Nanobody design against an Anaerolineae hemerythrin

The target was a hemerythrin from Anaerolineae, possibly one domain of a larger protein. The site lay mostly on helices, with some loop residues, and mixed aromatic, aliphatic and charged side chains.

Target sequence: MYNPKTLNWSEEMGTGDPEIDAQHSYLINFFNELGESIRKGYAPEDIEKVLKIMRFYAEWHFEKEENCMERHHCPAAKINQNAHAVFIQKLNTYQKEYEQSGGSVELAIKIHENLTEWIVNHILVVDTQLRPCIADEK

Starting nanobody: QVQLQESGGGLVQAGGSLRLSCAASGTIDKFHVVGWYRQAPGKERELVAGILGGVFRFYADSVKSRFTISRDNAKNTVYLQMNSLKPEDTAVYYCAADNLFRPEYDYWGQGTQVTVSS

Predicted structure:
């Protein structure tokens, strides 16, 4: 039985931009709900829908974040852009694999665990580098 | 329980504009996608535009840049502004509030016809 860990937004994840922080908090809640949907055994077509919406949301969020880092001339801007491109490519691959598998529960768990691990680490290591960039300008 | 009521459909010439409205009665949570689907005769229903969490807006590629979705929180109403309409946009447009994680909370309107003439 899949037992997803519940993630919580914390202040160490803060970027100093209230819109970016709200988007990160929403993403964390999104991943928690995805894990719960997998634990409850939602049908494959419902999981596919969630993955597609998550891709749209992630692309939108990444664009906002990248623009924010560019406006503030953050040294991490290029690293962040590259990391986002890799994540989107990985998500596309997962979506295709999930569809081809006919909705394997094992693959859904792998996807959720990998995406959750990635987003938390990315926020903590890369996105928080926005904070000193914003503070220096204000 | 949430009820959705669409309005604003009609007949318009190509290149024209229409604004659809969807009034909601009841509470919509942060994981509802509130927006618009459309279905042309003989085709499957397709997502046109949606708002997730009241702030994240997204669009099908076929309507990007021409359609704009917006929300009036005070009226609990979502709007679809459709500009530069093409005959291919002819369809019944459905307002929907789809819960991403709880399909038992999916709500649909009755649909409104949009017809775009050459």
């Amino acid at each position: 039985m899949y037992n997803p860990k519940t993630l919580n937004w914390s202040e160490e994840m803060g970027t100093g931009d209230p819109e970016i922080d709200a988007q990160h908090s929403y993403l964390i809640n999104f991943f928690n709900e995805l894990g719960e949907s997998i634990r409850k055994g939602y049908a494959p077509e419902d999981i596919e829908k969630v993955l597609k919406i998550m891709r749209f949301y992630a692309e939108w969020h990444f664009e906002k974040e990248e623009n924010c880092m560019e406006r503030h001339h953050c040294p991490a801007a290029k690293i962040n852009q590259n990391a986002h491109a890799v994540f989107i490519q990985k998500l596309n691959t997962y979506q295709k694999e999930y569809e081809q598998s006919g909705g394997s529960v094992e693959l859904a768990i792998k996807i959720h665990e990998n995406l959750t691990e990635w987003i938390v680490n990315h926020i903590l290591v890369v996105d928080t580098q926005l904070r000193p960039c914003i503070a220096d300008e204000k | 329980q949430v009820q959705l009521q669409e309005s604003g459909g009609g007949l318009v010439q190509a290149g024209g504009s229409l604004r659809l409205s969807c009034a909601a009665s009841g509470t919509i949570d942060k994981f509802h996608v509130v927006g618009w689907y459309r279905q042309a005769p003989g085709k499957e229903r397709e997502l046109v535009a949606g708002i997730l969490g009241g702030v994240f807006r997204f669009y099908a590629d076929s309507v990007k840049s021409r359609f704009t979705i917006s929300r009036d929180n005070a009226k609990n109403t979502v709007y679809l502004q459709m500009n530069s309409l093409k005959p291919e946009d002819t369809a019944v447009y459905y307002c929907a509030a789809d819960n991403l994680f709880r399909p038992e909370y999916d709500y649909w309107g009755q649909g409104t016809q949009v017809t775009v003439s050459s």

All structures and outcomes were computed rather than measured, with each change judged from a predicted interface. Numbering is sequential along each chain, not by an antibody scheme. Every swap was in the binder, and each trial was built on the current lead, initially the starting nanobody.

Trial 1 combined F56->Y in CDR2 with F101->Y and P103->R in CDR3. The binder's F56 had rested on the target's F56, Y57 and W60, F101 on its F30, E33, L34 and V50, and P103 on its Y42. Grafting these swaps onto the current lead greatly loosened its predicted grip. No reliable pose emerged, so the idea that added hydroxyls suited these largely nonpolar patches poorly remained a guess.

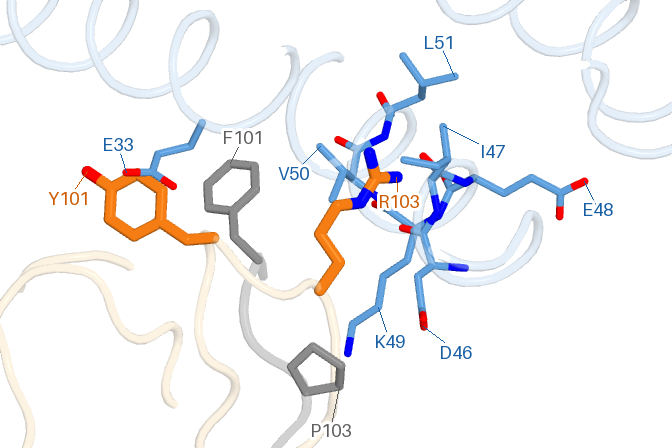
F101->Y and P103->R laid onto the earlier pose near target E33, D46 and V50, with old side chains gray, new ones orange and target residues blue. Here and below, any dashes link polar atoms that lie close in one sampled model; the text goes by what most predictions agree on, which may be fewer bonds.

Trial 2 paired F101->Y with F31->L in CDR1, where the phenylalanine had covered the target's Y26, N29, F30 and E33. Against the current lead, the variant lost heavily on predicted affinity. It could not be placed with confidence, leaving either swap a possible cause.

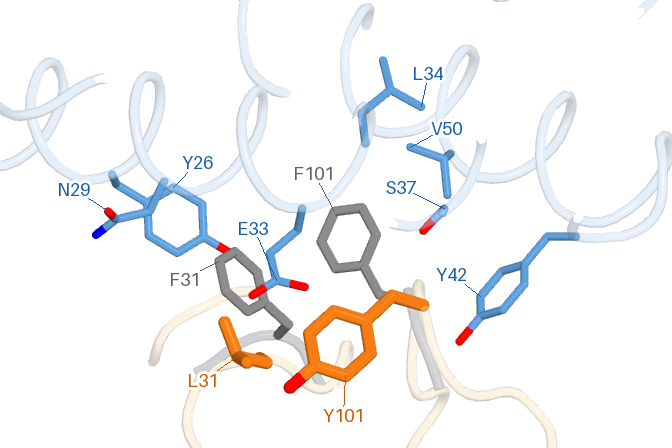
F101->Y and F31->L laid onto the earlier pose near target Y26, N29, E33 and L34.

Trial 3 tried F101->L with P103->R, replacing residues that had touched the target's F30, L34 and Y42, among others. Its predicted binding was judged worse. The pose was uncertain, though leucine offers less surface than phenylalanine, and removing proline may have loosened the loop.

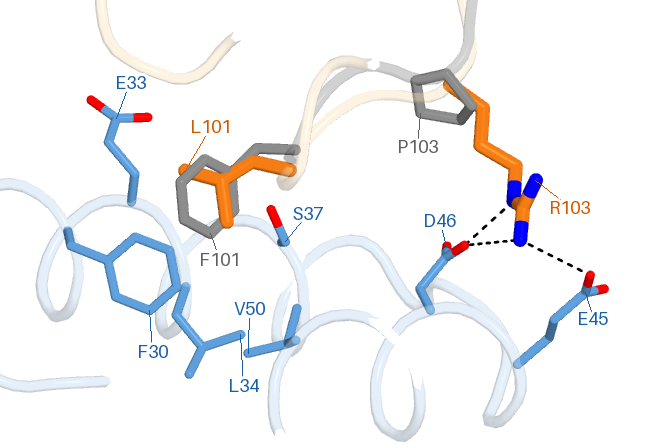
F101->L and P103->R near target F30, E33, L34 and D46.

Trial 4 made F56->P, at the target's aromatic cluster of F56, Y57 and W60, and L100->V, where leucine had met the target's F30 and I53. Together they greatly improved the modelled grip and gave a new current lead. P56 only grazed the target's F56, but the binder's L52 moved from target Y26 to I53 and F56, and its V55 reached W60. V100 kept leucine's partners and added the target's V50. Proline may have reshaped CDR2 so that its neighbours fitted better, but neither swap was tested alone.

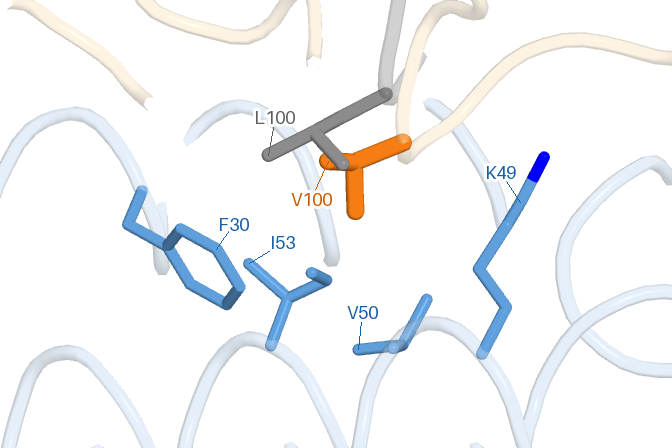
L100->V beside target F30, K49, V50 and I53.

Trial 5 combined K30->L, R57->L and V100->S. K30 had touched the target's Y26 and N29, with a backbone hydrogen bond to Y26. R57 had lain against target I53 and F56, and V100 against F30, V50 and I53. The variant fell far behind on predicted affinity and had no dependable pose. A small polar serine plausibly served that greasy patch poorly.

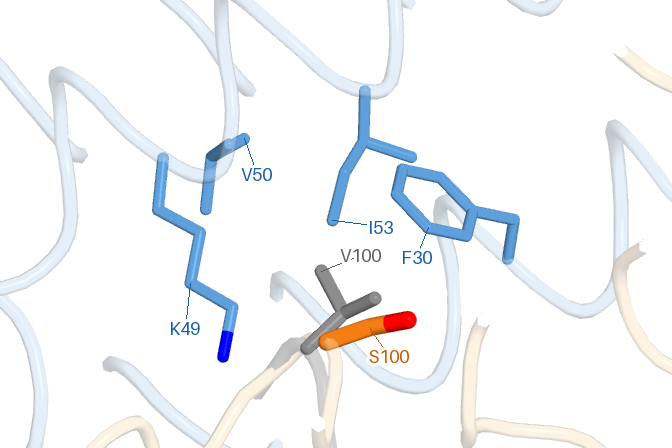
V100->S beside target F30, K49, V50 and I53.

Trial 6 brought H32->I, V100->L and Y105->E. H32 and Y105 had made no steady contact, while V100 had sat on the target's F30, V50 and I53. Predicted binding was judged far better, and this became the current lead.

The pose shifted. I32 lay across the target's Y26, N29, F30 and E33 and made a backbone hydrogen bond to Y26, while the binder's K30 let go. The restored L100 now met target F30, E33 and L34, with a backbone hydrogen bond to S37. E105 formed a salt bridge with the target's K40, despite lying near its like-charged E33. Nonpolar packing and charge pairing may both have helped, and no single swap could claim the gain.

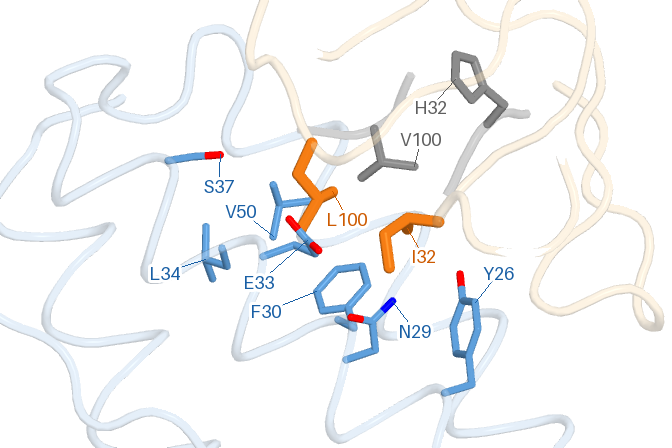
V100->L and H32->I among target Y26, N29, F30, E33, L34 and S37.

Trial 7 reverted two positions with I32->H and P56->F. I32 had held the target's Y26 region, and P56 by now lay against its F56, Y57 and W60. The reversions sharply weakened the predicted grip. H32 found no steady partner. The new phenylalanine touched the same aromatics as proline, but the binder's V55 lost target W60 and its L52 lost target F56. The larger ring may have displaced its neighbours.

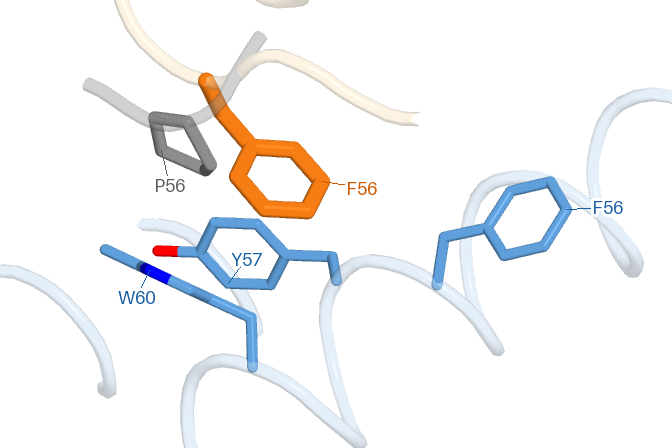
P56->F against target F56, Y57 and W60.

Trial 8 paired P56->S, at the aromatic cluster, with N99->L, where asparagine had touched the target's E33. Against the current lead, it lost badly on computed affinity. No trustworthy pose was found. Serine may have relaxed CDR2, and leucine is a poor chemical partner for a carboxylate.

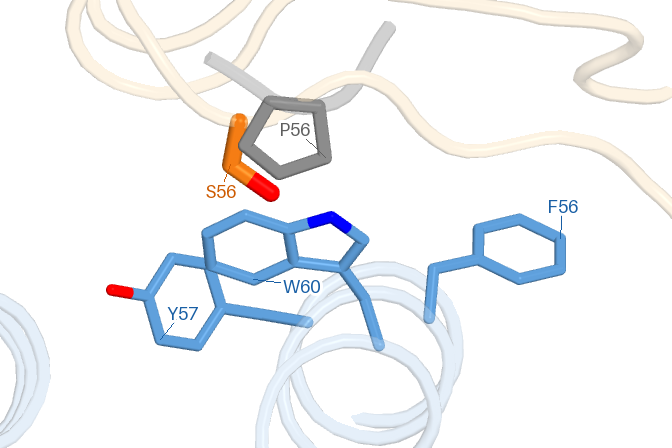
P56->S beside target F56, Y57 and W60.

Trial 9 combined I32->H, V55->I and R57->K. I32 had covered the target's Y26 and F30, V55 had met its W60, and R57 had just brushed its F56. Modelled binding was judged worse. I55 and K57 kept those contacts, and H32 hydrogen-bonded to target Y26 and E33, but no longer touched N29. The binder's L52 also lost target Y26 and Y57. The new polar bonds apparently did not repay the lost packing.

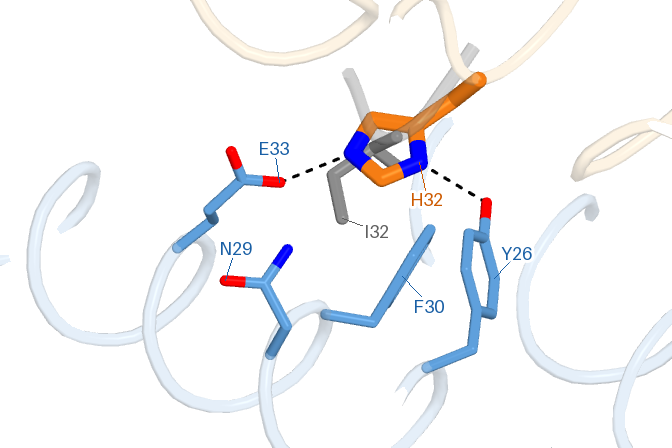
I32->H beside target Y26, N29, F30 and E33.

Trial 10 made L52->M, F58->L and F101->I. L52 had nestled among the target's Y26, I53, F56 and Y57, and F58 had touched its F56. In this pose F101 had lain on target D46, K49 and V50. The swaps greatly loosened the predicted grip, and the pose was unresolved. All were nonpolar replacements, which suggested that shape mattered as well as greasiness.

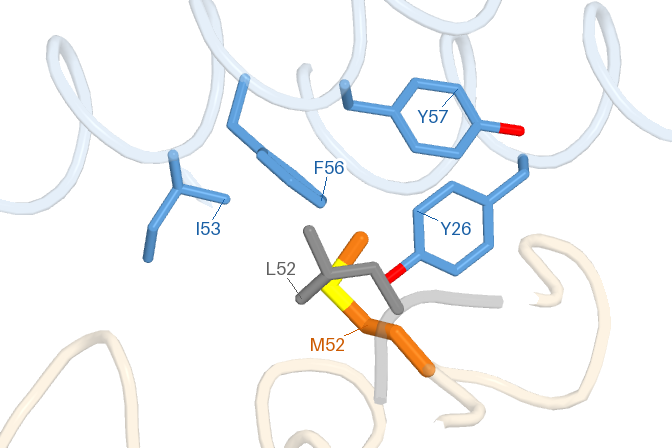
L52->M among target Y26, I53, F56 and Y57.

Trial 11 replaced two prolines with P56->K and P103->E. P56 had faced the aromatic cluster and P103 the target's Y42. The variant trailed the current lead by a wide margin in predicted affinity. K56 still reached the same aromatics, while E103 made no lasting contact. Losing that packing on Y42, or the stiffness of either proline, could have been responsible.

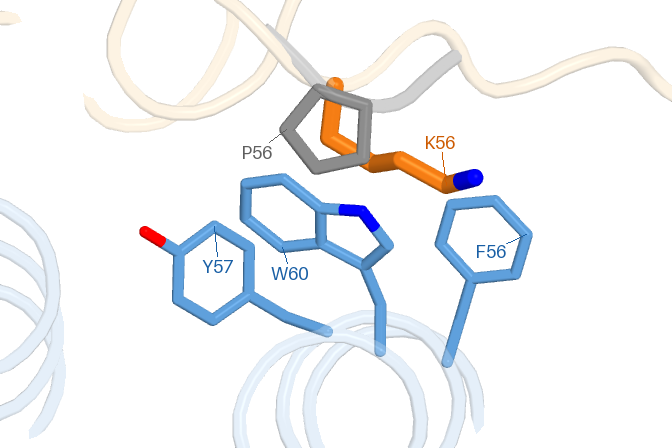
P56->K against target F56, Y57 and W60.

Trial 12 combined G53->F, P56->F and N99->R. G53 had barely reached the target's Y26, P56 had sat on the aromatic cluster, and N99 had met target E33. Predicted binding was judged far worse. The pose shifted, with F53 on the target's Y26 and Y57, while the binder's I32 lost Y26 and N29 and its F56 missed Y57. R99 found no steady partner. The ring at 53 may have crowded I32 off Y26.

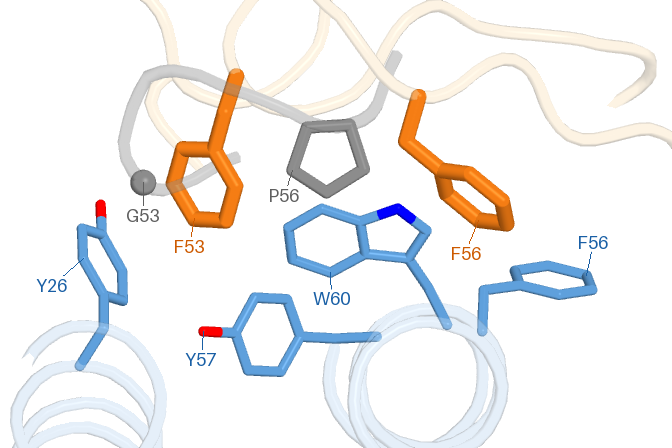
P56->F and G53->F near target Y26, F56, Y57 and W60.

Trial 13 paired P56->T with N99->R, again changing the residues at the aromatic cluster and the target's E33. This weakened the modelled grip considerably. T56 kept only target W60, and the binder's I32 and L52 both lost packing on Y26. R99 formed no salt bridge with E33, so an opposite charge nearby was apparently not enough.

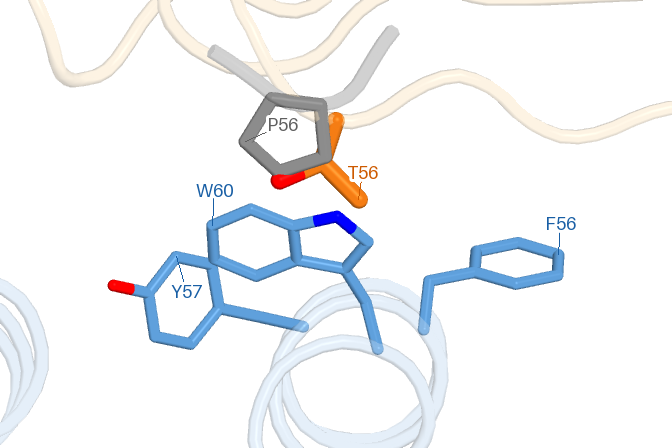
P56->T beside target F56, Y57 and W60.

Trial 14 joined P56->F, at the aromatic cluster, with E104->D. E104 had leaned on the target's Y42 and hydrogen-bonded to it. The variant lost heavily on predicted affinity and had no credible pose. The shorter aspartate might have fallen short of Y42, but P56->F had featured in other losses too.

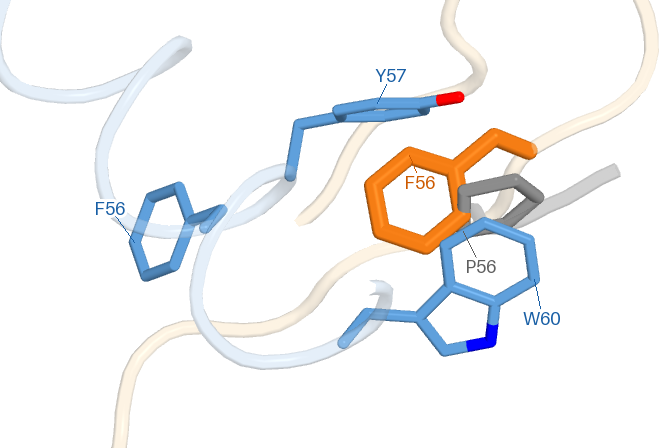
P56->F near target F56, Y57 and W60.

Trial 15 made L52->E and P103->R. L52 had touched the target's Y26, I53, F56 and Y57, and P103 its Y42. Computed binding was judged far worse, with no firm placement. Burying a carboxylate among those nonpolar surfaces would probably have been costly.

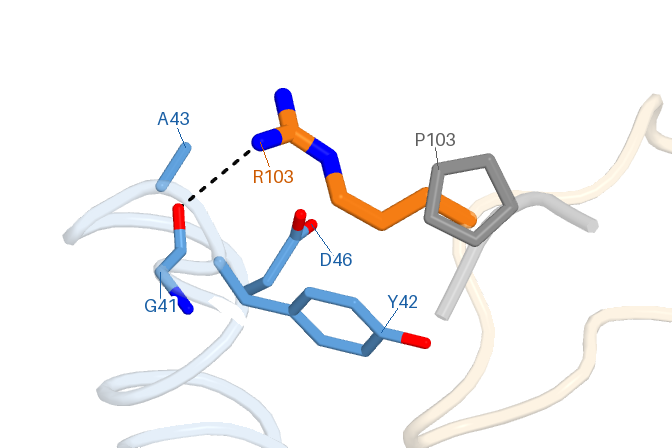
P103->R near target G41, Y42, A43 and D46.

Trial 16 paired I32->V with P103->R, altering the contacts with the target's Y26 region and Y42. The predicted grip became much looser. In a shifted pose, R103 gained a salt bridge to the target's D46, but V32 had no steady contact, and the binder's K30 and F31 met Y26 instead. The binder's L52 and P56 both lost target F56. The salt bridge seemingly could not offset the disturbed packing.

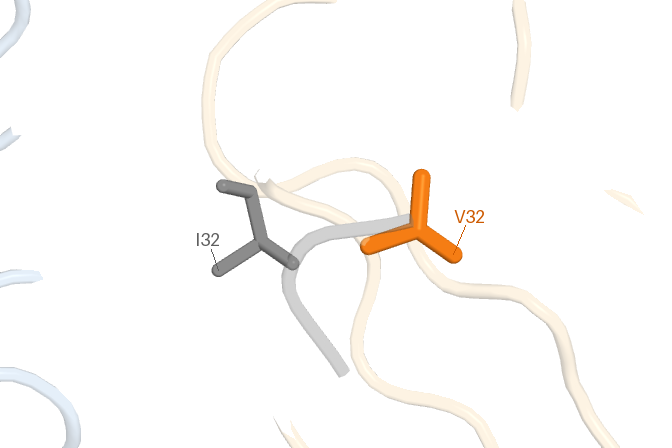
I32->V with the old binder laid onto the new pose, where no target residue is close enough to be drawn.

Trial 17 combined G53->A and E105->K. G53 had grazed the target's Y26, and E105 had paired with its K40 while lying near E33. Against the current lead, the variant lost by a large margin on predicted affinity, and its pose was uncertain. Lysine would be expected to repel K40, though the added methyl at 53 could also have interfered.

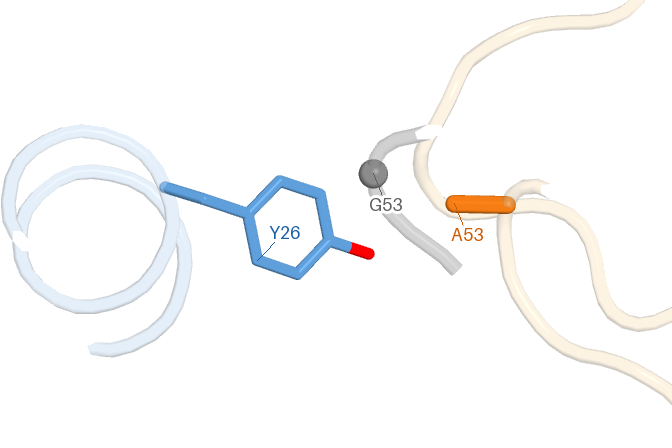
G53->A beside target Y26.

The best design overall was that of trial 6, with a confidently modelled interface and predicted binding far better than the start. It carried H32->I, F56->P and Y105->E, with position 100 back at its original leucine.

Final nanobody: QVQLQESGGGLVQAGGSLRLSCAASGTIDKFIVVGWYRQAPGKERELVAGILGGVPRFYADSVKSRFTISRDNAKNTVYLQMNSLKPEDTAVYYCAADNLFRPEEDYWGQGTQVTVSS

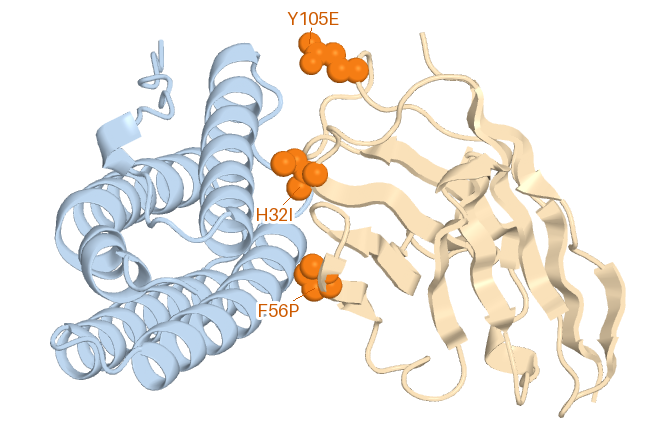
The whole final complex, with the target pale blue, the binder pale orange and side chains that differ from the start as orange spheres.

The predictions favored nonpolar side chains of particular shapes along the target's helices, although swaps always came in groups and the preference at any one position remained an inference. On the binder, I32 covered the target's Y26 and F30, L100 its F30 and L34, and F101 its K49 and V50. L52, V55, P56 and F58 shared the patch formed by target I53, F56, Y57 and W60, with glycine retained at 53. Around these, the predictions favored binder acids facing target lysines, D98 with K49 and E105 with K40. The binder's R102 paired with target E33, its framework Y37 hydrogen-bonded to K49, and its P103 and E104 held Y42.

The changes to avoid, on these predictions, were histidine or valine at binder position 32, charge at 52, added bulk at 53, arginine or leucine at 99, and lysine at 105. Every variant that replaced the proline at 56 or 103, or the phenylalanine at 101, also fell behind. New hydrogen bonds and salt bridges did not rescue designs whose nonpolar packing had slipped.